The target was a bacterial Big-1 domain-containing protein, possibly represented by a single domain.

Target sequence: MPTVKVTVLRDGKPVSGNRVVIEISGLGGGMSNAEYTDSSGVAEFDVEDGQEGKVYVDGSNYEHWGSYSANDITVNL

Starting minibinder sequence: NPEPLTPKELEAWKKRMSEALEIYLKIAVEKGKPEAKDKIIDIFKEYYNLPYSKEDNQEMYKEVEKLLQ

A model of the two together, with the target as the first chain:
Amino acid sequence: MPTVKVTVLRDGKPVSGNRVVIEISGLGGGMSNAEYTDSSGVAEFDVEDGQEGKVYVDGSNYEHWGSYSANDITVNL
Amino acid sequence: NPEPLTPKELEAWKKRMSEALEIYLKIAVEKGKPEAKDKIIDIFKEYYNLPYSKEDNQEMYKEVEKLLQ
């Protein structure tokens, strides 16, 4: 099953416990459930090939990227 | 209980619903099913006024797709 990993860093260091939600664009899209970053600063989400959208960290929009299955996302706070 | 969306996330979802509604109304006409338009509007209105749930969002789209089969 394809996944996308969102890594949250502050000053180059992982941030644990941050709330992350992804938005899936297009028809049939929507918002993920919230996932919290682990000790490596990573939150992981199930996606489908070709899906894209935005990433929200603590309710703010940080990133927009193409296909989720092709990319991991890094958010620098 | 699933954690509720933040106001920004909720606003983004509602905007996406409005955009999707417009697209589905066009699809209804393109498929020769203009009579489905009012039903599609009613479905979107019902979900628009509920708290966001990933499962409910998926169900909404399944209901709409069924009308257009």

All structures and binding effects described here were computational predictions rather than laboratory measurements.

The first change examined was I to D at position 23, in helix 1 of the binder. Predicted binding was essentially unaffected. Both side chains lay against target L27, and binder R16 gained a hydrogen bond to target S25. The contact apparently did not require isoleucine, and the starting design remained the template.

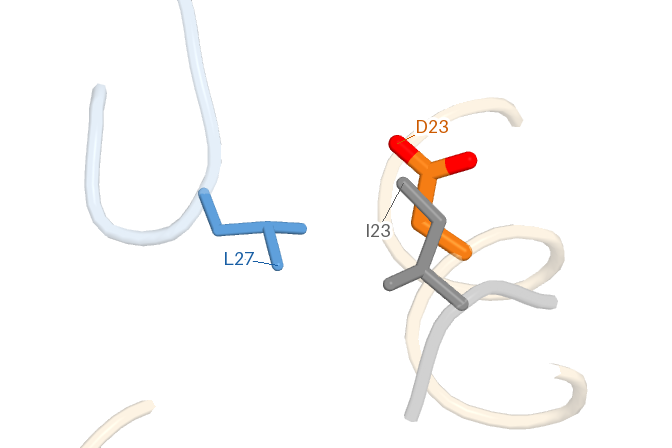
I to D at position 23 beside target L27, with the old side chain in gray, the new in orange and target residues in blue. Here and below, any dashes link polar atoms that lie close in one sampled model; the description keeps to bonds found in a majority of the models.

In the mutant carrying K to A at position 54, in helix 3, predicted binding was enhanced. Lysine had only grazed target M31 and N33, whereas alanine rested against target S32 and formed a backbone hydrogen bond with N33. Binder E55 also gained a hydrogen bond to N33, suggesting that the smaller side chain let the helix settle closer. This mutant became the template.

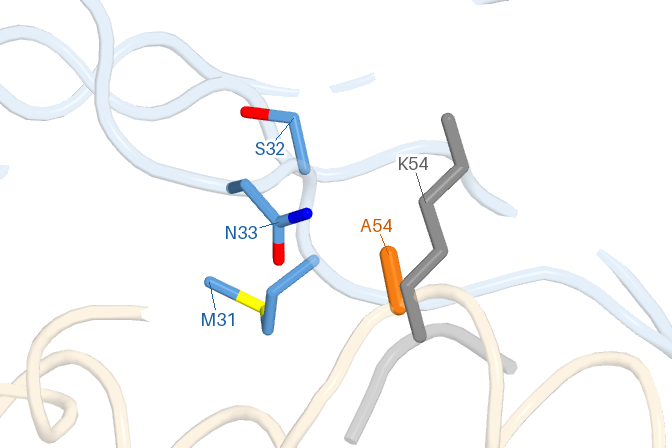
K to A at position 54, with target M31, S32 and N33.

With S to T at position 53, the binder was predicted to grip the target about as well as before. Either residue in this loop position merely brushed target N33, so the added methyl group probably had little to engage. The template was retained.

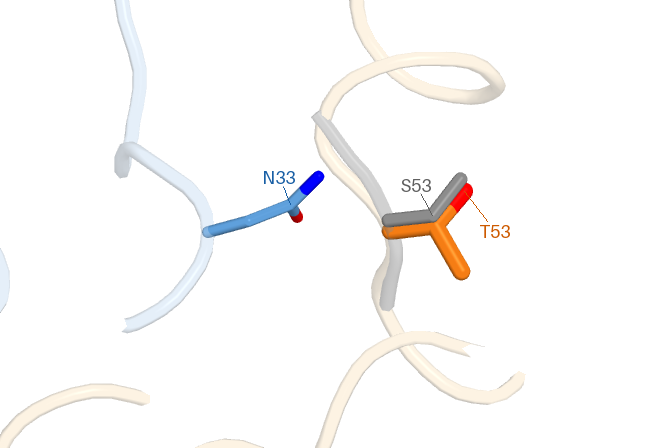
S to T at position 53, with target N33.

Next, E to L at position 9, in helix 1, was examined. It diminished predicted binding and was not kept. Leucine preserved the contacts with target V21, M31 and Y56 but could not form the salt bridge to target R19. The charge pair therefore seemed to contribute something that nonpolar packing could not replace.

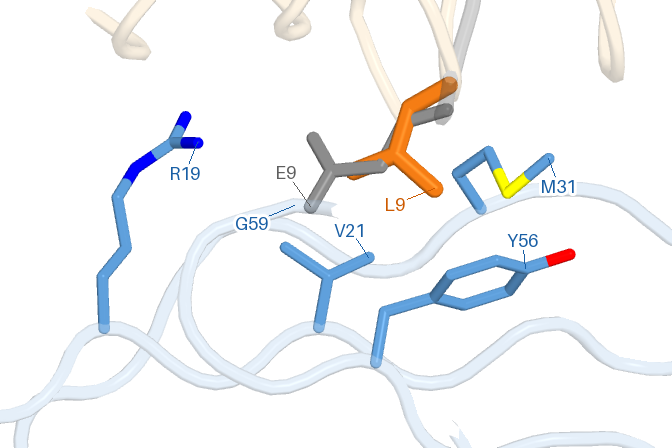
E to L at position 9, with target R19, V21, M31 and Y56.

One mutant combined E to Y at position 3, R to Y at position 16 and Y to M at position 61; its predicted binding was greatly diminished. In the binder's N-terminal loop, Y3 lay against target A34 and Y36 but lacked glutamate's salt bridge to R19 and hydrogen bond to Y36. In helix 1, Y16 gave up the salt bridge to target E23 and hydrogen-bonded to the backbone of target G26 and G29. In helix 3, M61 lost the contact with target G28. The decline could not be assigned to any one change, and all were discarded.

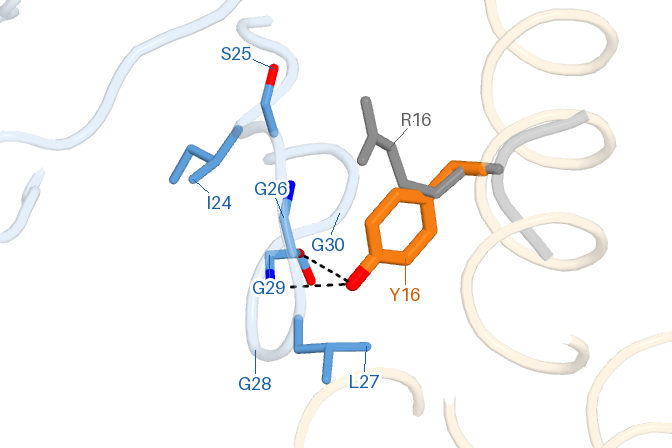
R to Y at position 16, with target residues I24 to G30.

With R to K at position 16, the modelled grip on the target was about the same. Lysine reproduced the salt bridge to target E23 and the hydrogen bond to the backbone of target I24, while exchanging contact with S25 for G30. The two long, positive side chains appeared interchangeable, and the template stood.

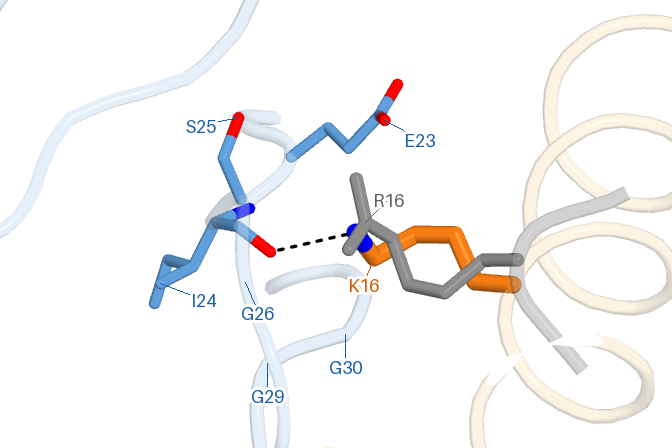
R to K at position 16, with target E23, I24, S25, G29 and G30.

When N to T at position 57, in helix 3, was examined, predicted binding fell. Asparagine had hydrogen-bonded to the backbone of target G29, which the shorter, branched threonine scarcely reached. The backbone hydrogen bond between binder A54 and target N33 also disappeared, suggesting that N57 helped seat this part of the helix. Asparagine was kept.

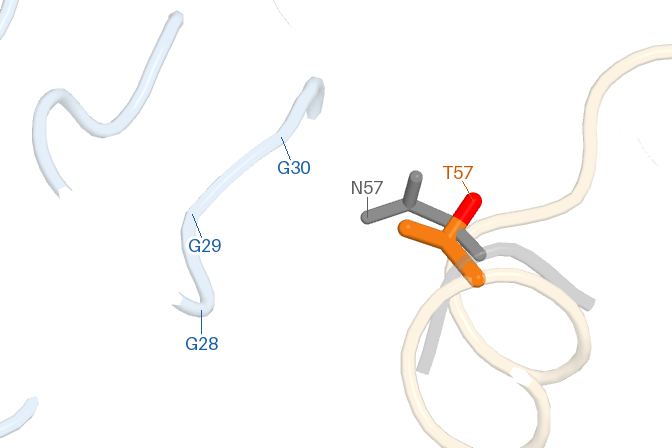
N to T at position 57, with target G28, G29 and G30.

The mutant with A to M at position 20, in helix 1, had weaker predicted binding and was set aside. Alanine had made only glancing contact with target L27, whereas methionine lay against it. This seemingly favorable hydrophobic contact did not explain the decline.

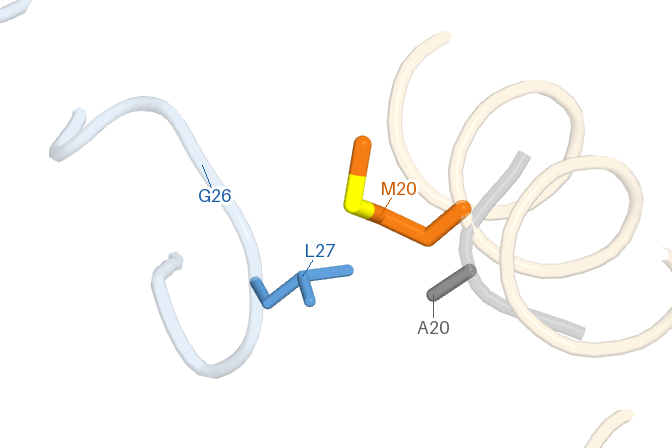
A to M at position 20, with target G26 and L27.

With E to L at position 3, the binder was expected to hold the target less well. Leucine made no lasting target contact, forfeiting the salt bridge to R19 and both the hydrogen bond and packing with Y36. The binder's terminal loop had probably lost an anchor, and the change was dropped.

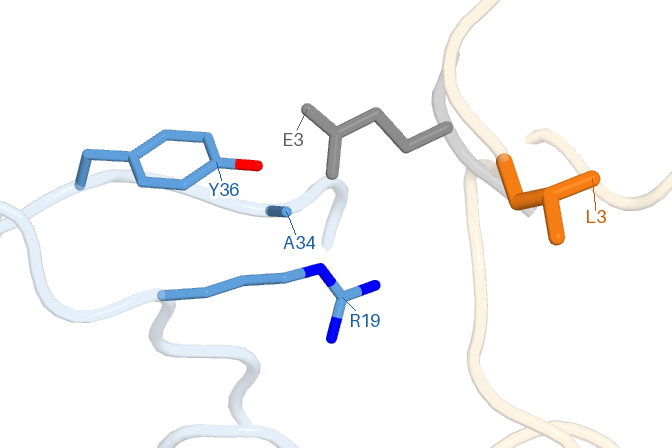
E to L at position 3, with target R19, A34 and Y36.

E to P at position 3 was then examined. It reduced predicted binding and was not adopted. Proline stayed against target Y36 but offered no side-chain charge or hydrogen bond. Together with the leucine result, this implied that glutamate's polar interactions mattered beyond simple contact with the ring.

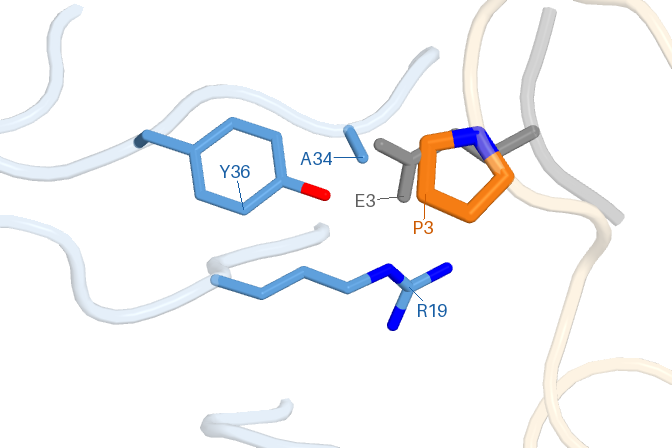
E to P at position 3, with target R19, A34 and Y36.

Another mutant carried K to E at position 8, R to H at position 16 and E to K at position 30, all in helix 1; predicted binding was preserved. Binder E8 kept the contact with target Y56 and added S60, while position 30 stayed clear of the target. Binder H16 lost the salt bridge to target E23 but hydrogen-bonded to the backbone of G26 and G29. That bridge might have been dispensable, although opposing effects could have cancelled. The template was unchanged.

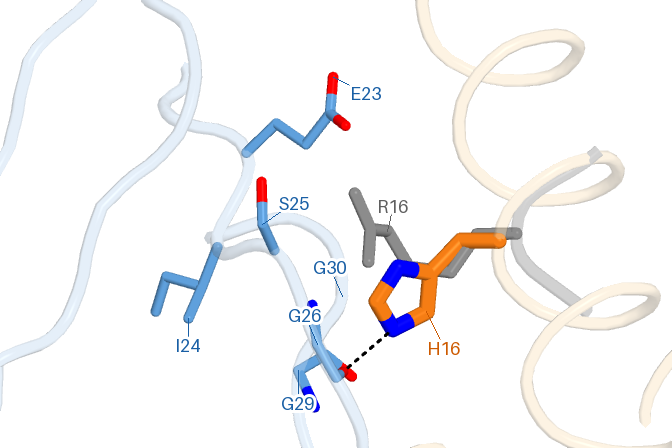
R to H at position 16, with target residues E23 to G26, G29 and G30.

With A to F at position 12, in helix 1, the predicted grip was much as before. Phenylalanine leaned on target Y56, which alanine had only skimmed. Binder T6 and W13 gained contacts, but binder E9 lost its packing with target M31 and Y56, and binder R16 with target S25. The ring seemed to redistribute contacts without net benefit, so alanine stayed.

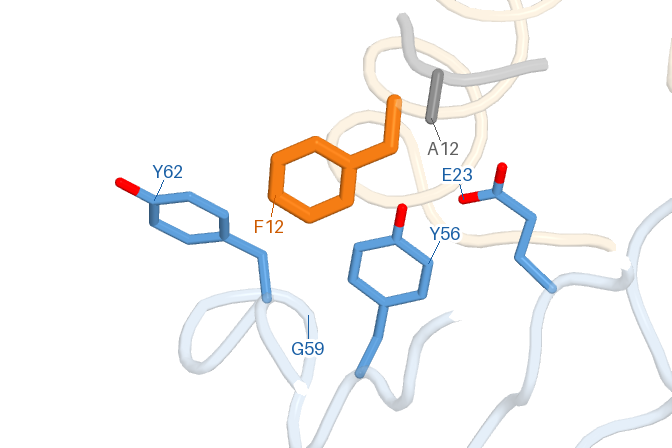
A to F at position 12, with target E23, Y56, G59 and Y62.

The next change examined, L to F at position 5 in the N-terminal loop, sharply diminished predicted binding and was rejected. Both residues lay against target M31, and binder A12 even gained contacts with target M31 and Y56. The contacts left the loss unexplained, though the rigid ring may have fitted poorly.

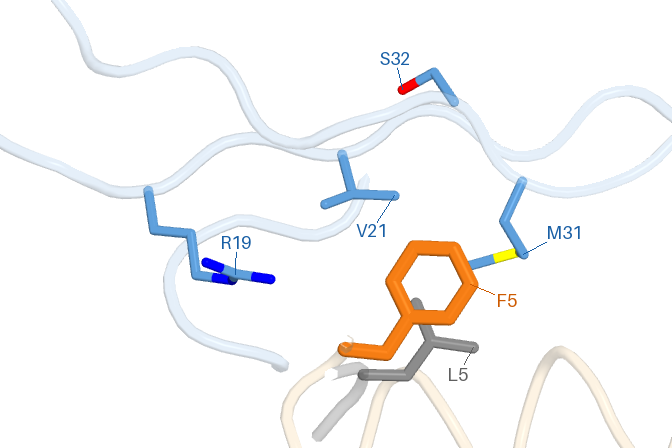
L to F at position 5, with target R19, V21, M31 and S32.

In the mutant with R to L at position 16, predicted binding was strengthened. Leucine surrendered the salt bridge to target E23 and the hydrogen bond to I24, yet nestled against E23 and G30, while binder A12 gained contact with target M31. Burying a charge costs favorable interactions with water, so the bridge formed by arginine or lysine may have yielded less than compact nonpolar packing. This mutant became the template.

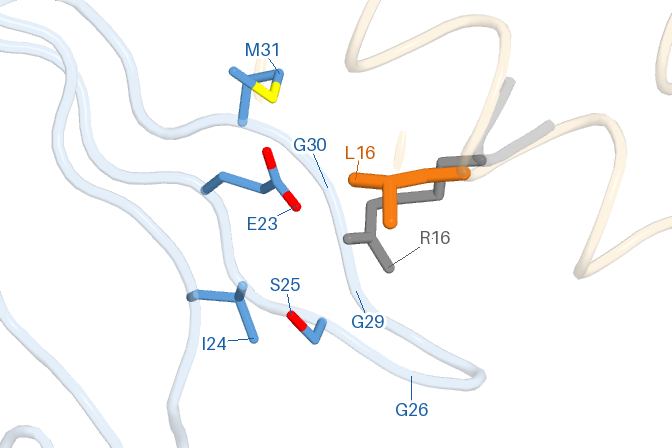
R to L at position 16, with target residues E23 to G26 and G29 to M31.

With Y to R at position 24, in helix 1, the binder was predicted to grip less tightly. Arginine maintained contact with target L27 and added a hydrogen bond to its backbone. A broad aromatic ring presumably covered this leucine better than a flexible, charged chain, and tyrosine was retained.

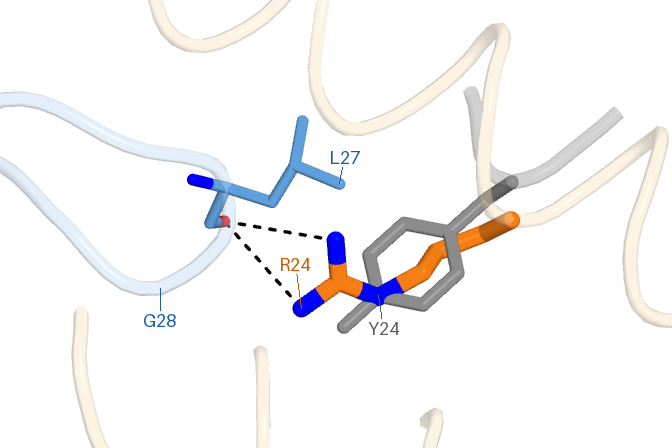
Y to R at position 24, with target L27 and G28.

A to N at position 20, I to W at position 23 and S to T at position 53 were examined together. They enhanced predicted binding. Binder N20 lay against target L27 and hydrogen-bonded to the backbone of G26 and G28, while W23 extended the contact at L27 to G26. Binder T53 still only brushed target N33. Elsewhere, binder L16 and I27 gained contact with target S25 and L27, respectively, and binder Q58 lost a hydrogen bond to target G28. Since threonine alone had been neutral on an earlier template, the helix 1 changes were the likelier contributors, though neither was isolated. All three were carried forward.

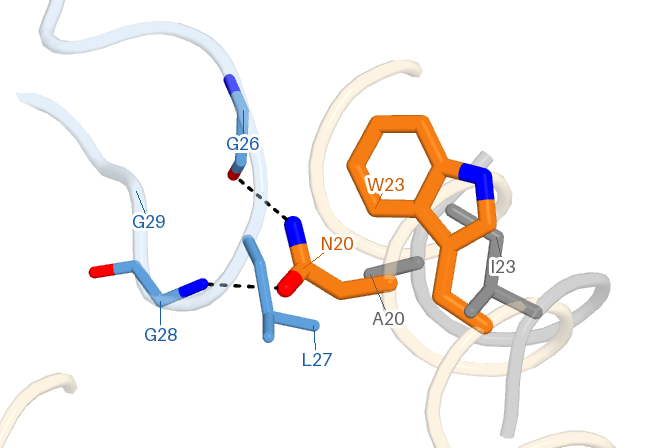
A to N at position 20 and I to W at position 23, with target residues G26 to G29.

The mutant with Y to D at position 61 showed a large loss of predicted binding and was discarded. Tyrosine had covered target G28 and G29 and hydrogen-bonded to the G29 backbone, whereas aspartate hardly reached either. Binder N20, W23 and I27 also lost contacts with the same target loop. Glycine leaves the backbone exposed, and the flat ring probably held this flexible stretch against helix 1.

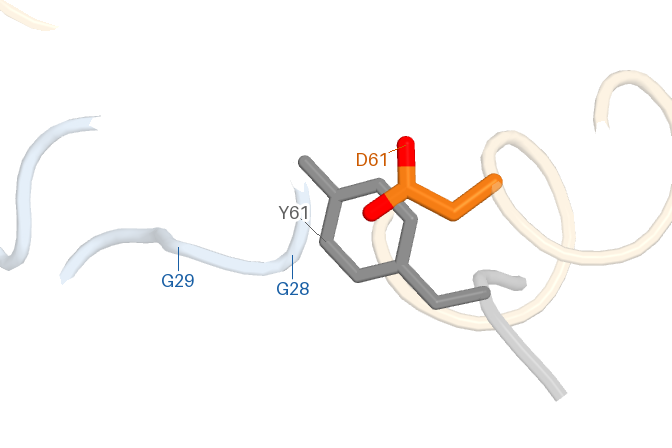
Y to D at position 61, with target G28 and G29.

With E to L at position 3, A to V at position 54 and N to L at position 57, the modelled grip was weaker. Binder L3 shifted from target R19 and Y36 to M31, S32 and N33. Binder V54 moved toward target G29 to M31, exchanging the backbone hydrogen bond with N33 for one with M31, and L57 lost the hydrogen bond to G29. Binder L5 also lost contact with target M31. The decline agreed with earlier results at positions 3 and 57, but individual effects could not be separated, and the template stood.

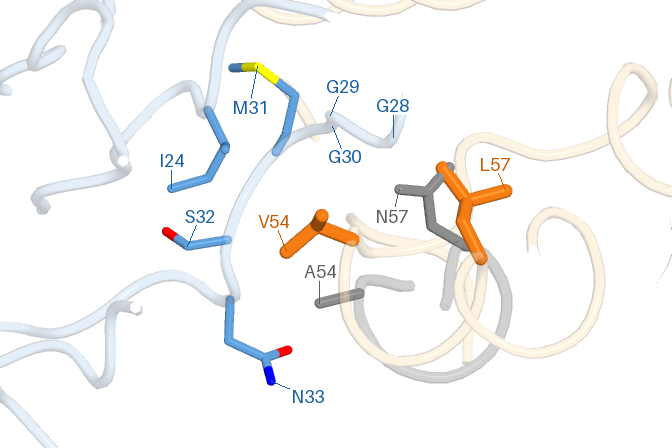
A to V at position 54 and N to L at position 57, with target I24 and G28 to N33.

The best design thus carried R to L at position 16, A to N at position 20, I to W at position 23, S to T at position 53 and K to A at position 54. Its interface was modelled with confidence, and its predicted binding far exceeded that of the starting design.

Final sequence: NPEPLTPKELEAWKKLMSENLEWYLKIAVEKGKPEAKDKIIDIFKEYYNLPYTAEDNQEMYKEVEKLLQ

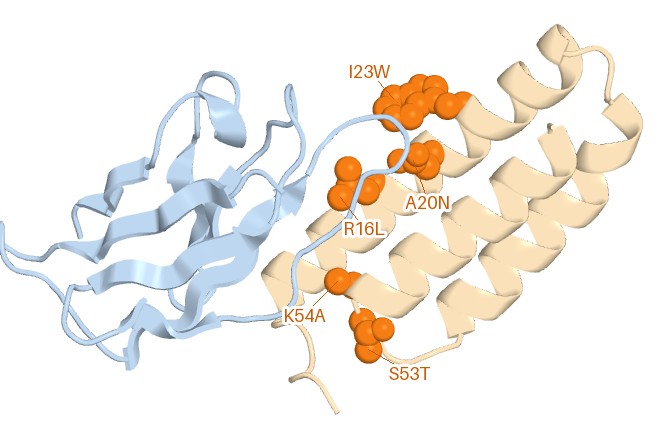
The final complex, with the target in pale blue, the binder in pale orange and side chains differing from the start as orange spheres.

Overall, the predictions favored a binder that met target R19 with glutamates at positions 3 and 9 and surrounded target M31 with binder L5, A12, W13 and Y52. Along the target's glycine-rich loop, they favored leucine at position 16, aromatic residues at 24 and 61, and asparagine at 57 to bond with the exposed backbone, with N20 and W23 supported only in combination. A small residue at position 54 suited the approach to target S32 and N33. The predictions disfavored nonpolar replacements for the two glutamates, phenylalanine at 5, methionine at 20, threonine at 57, and the charged replacements tried at 24 and 61. Added contact alone was no assurance of better predicted binding.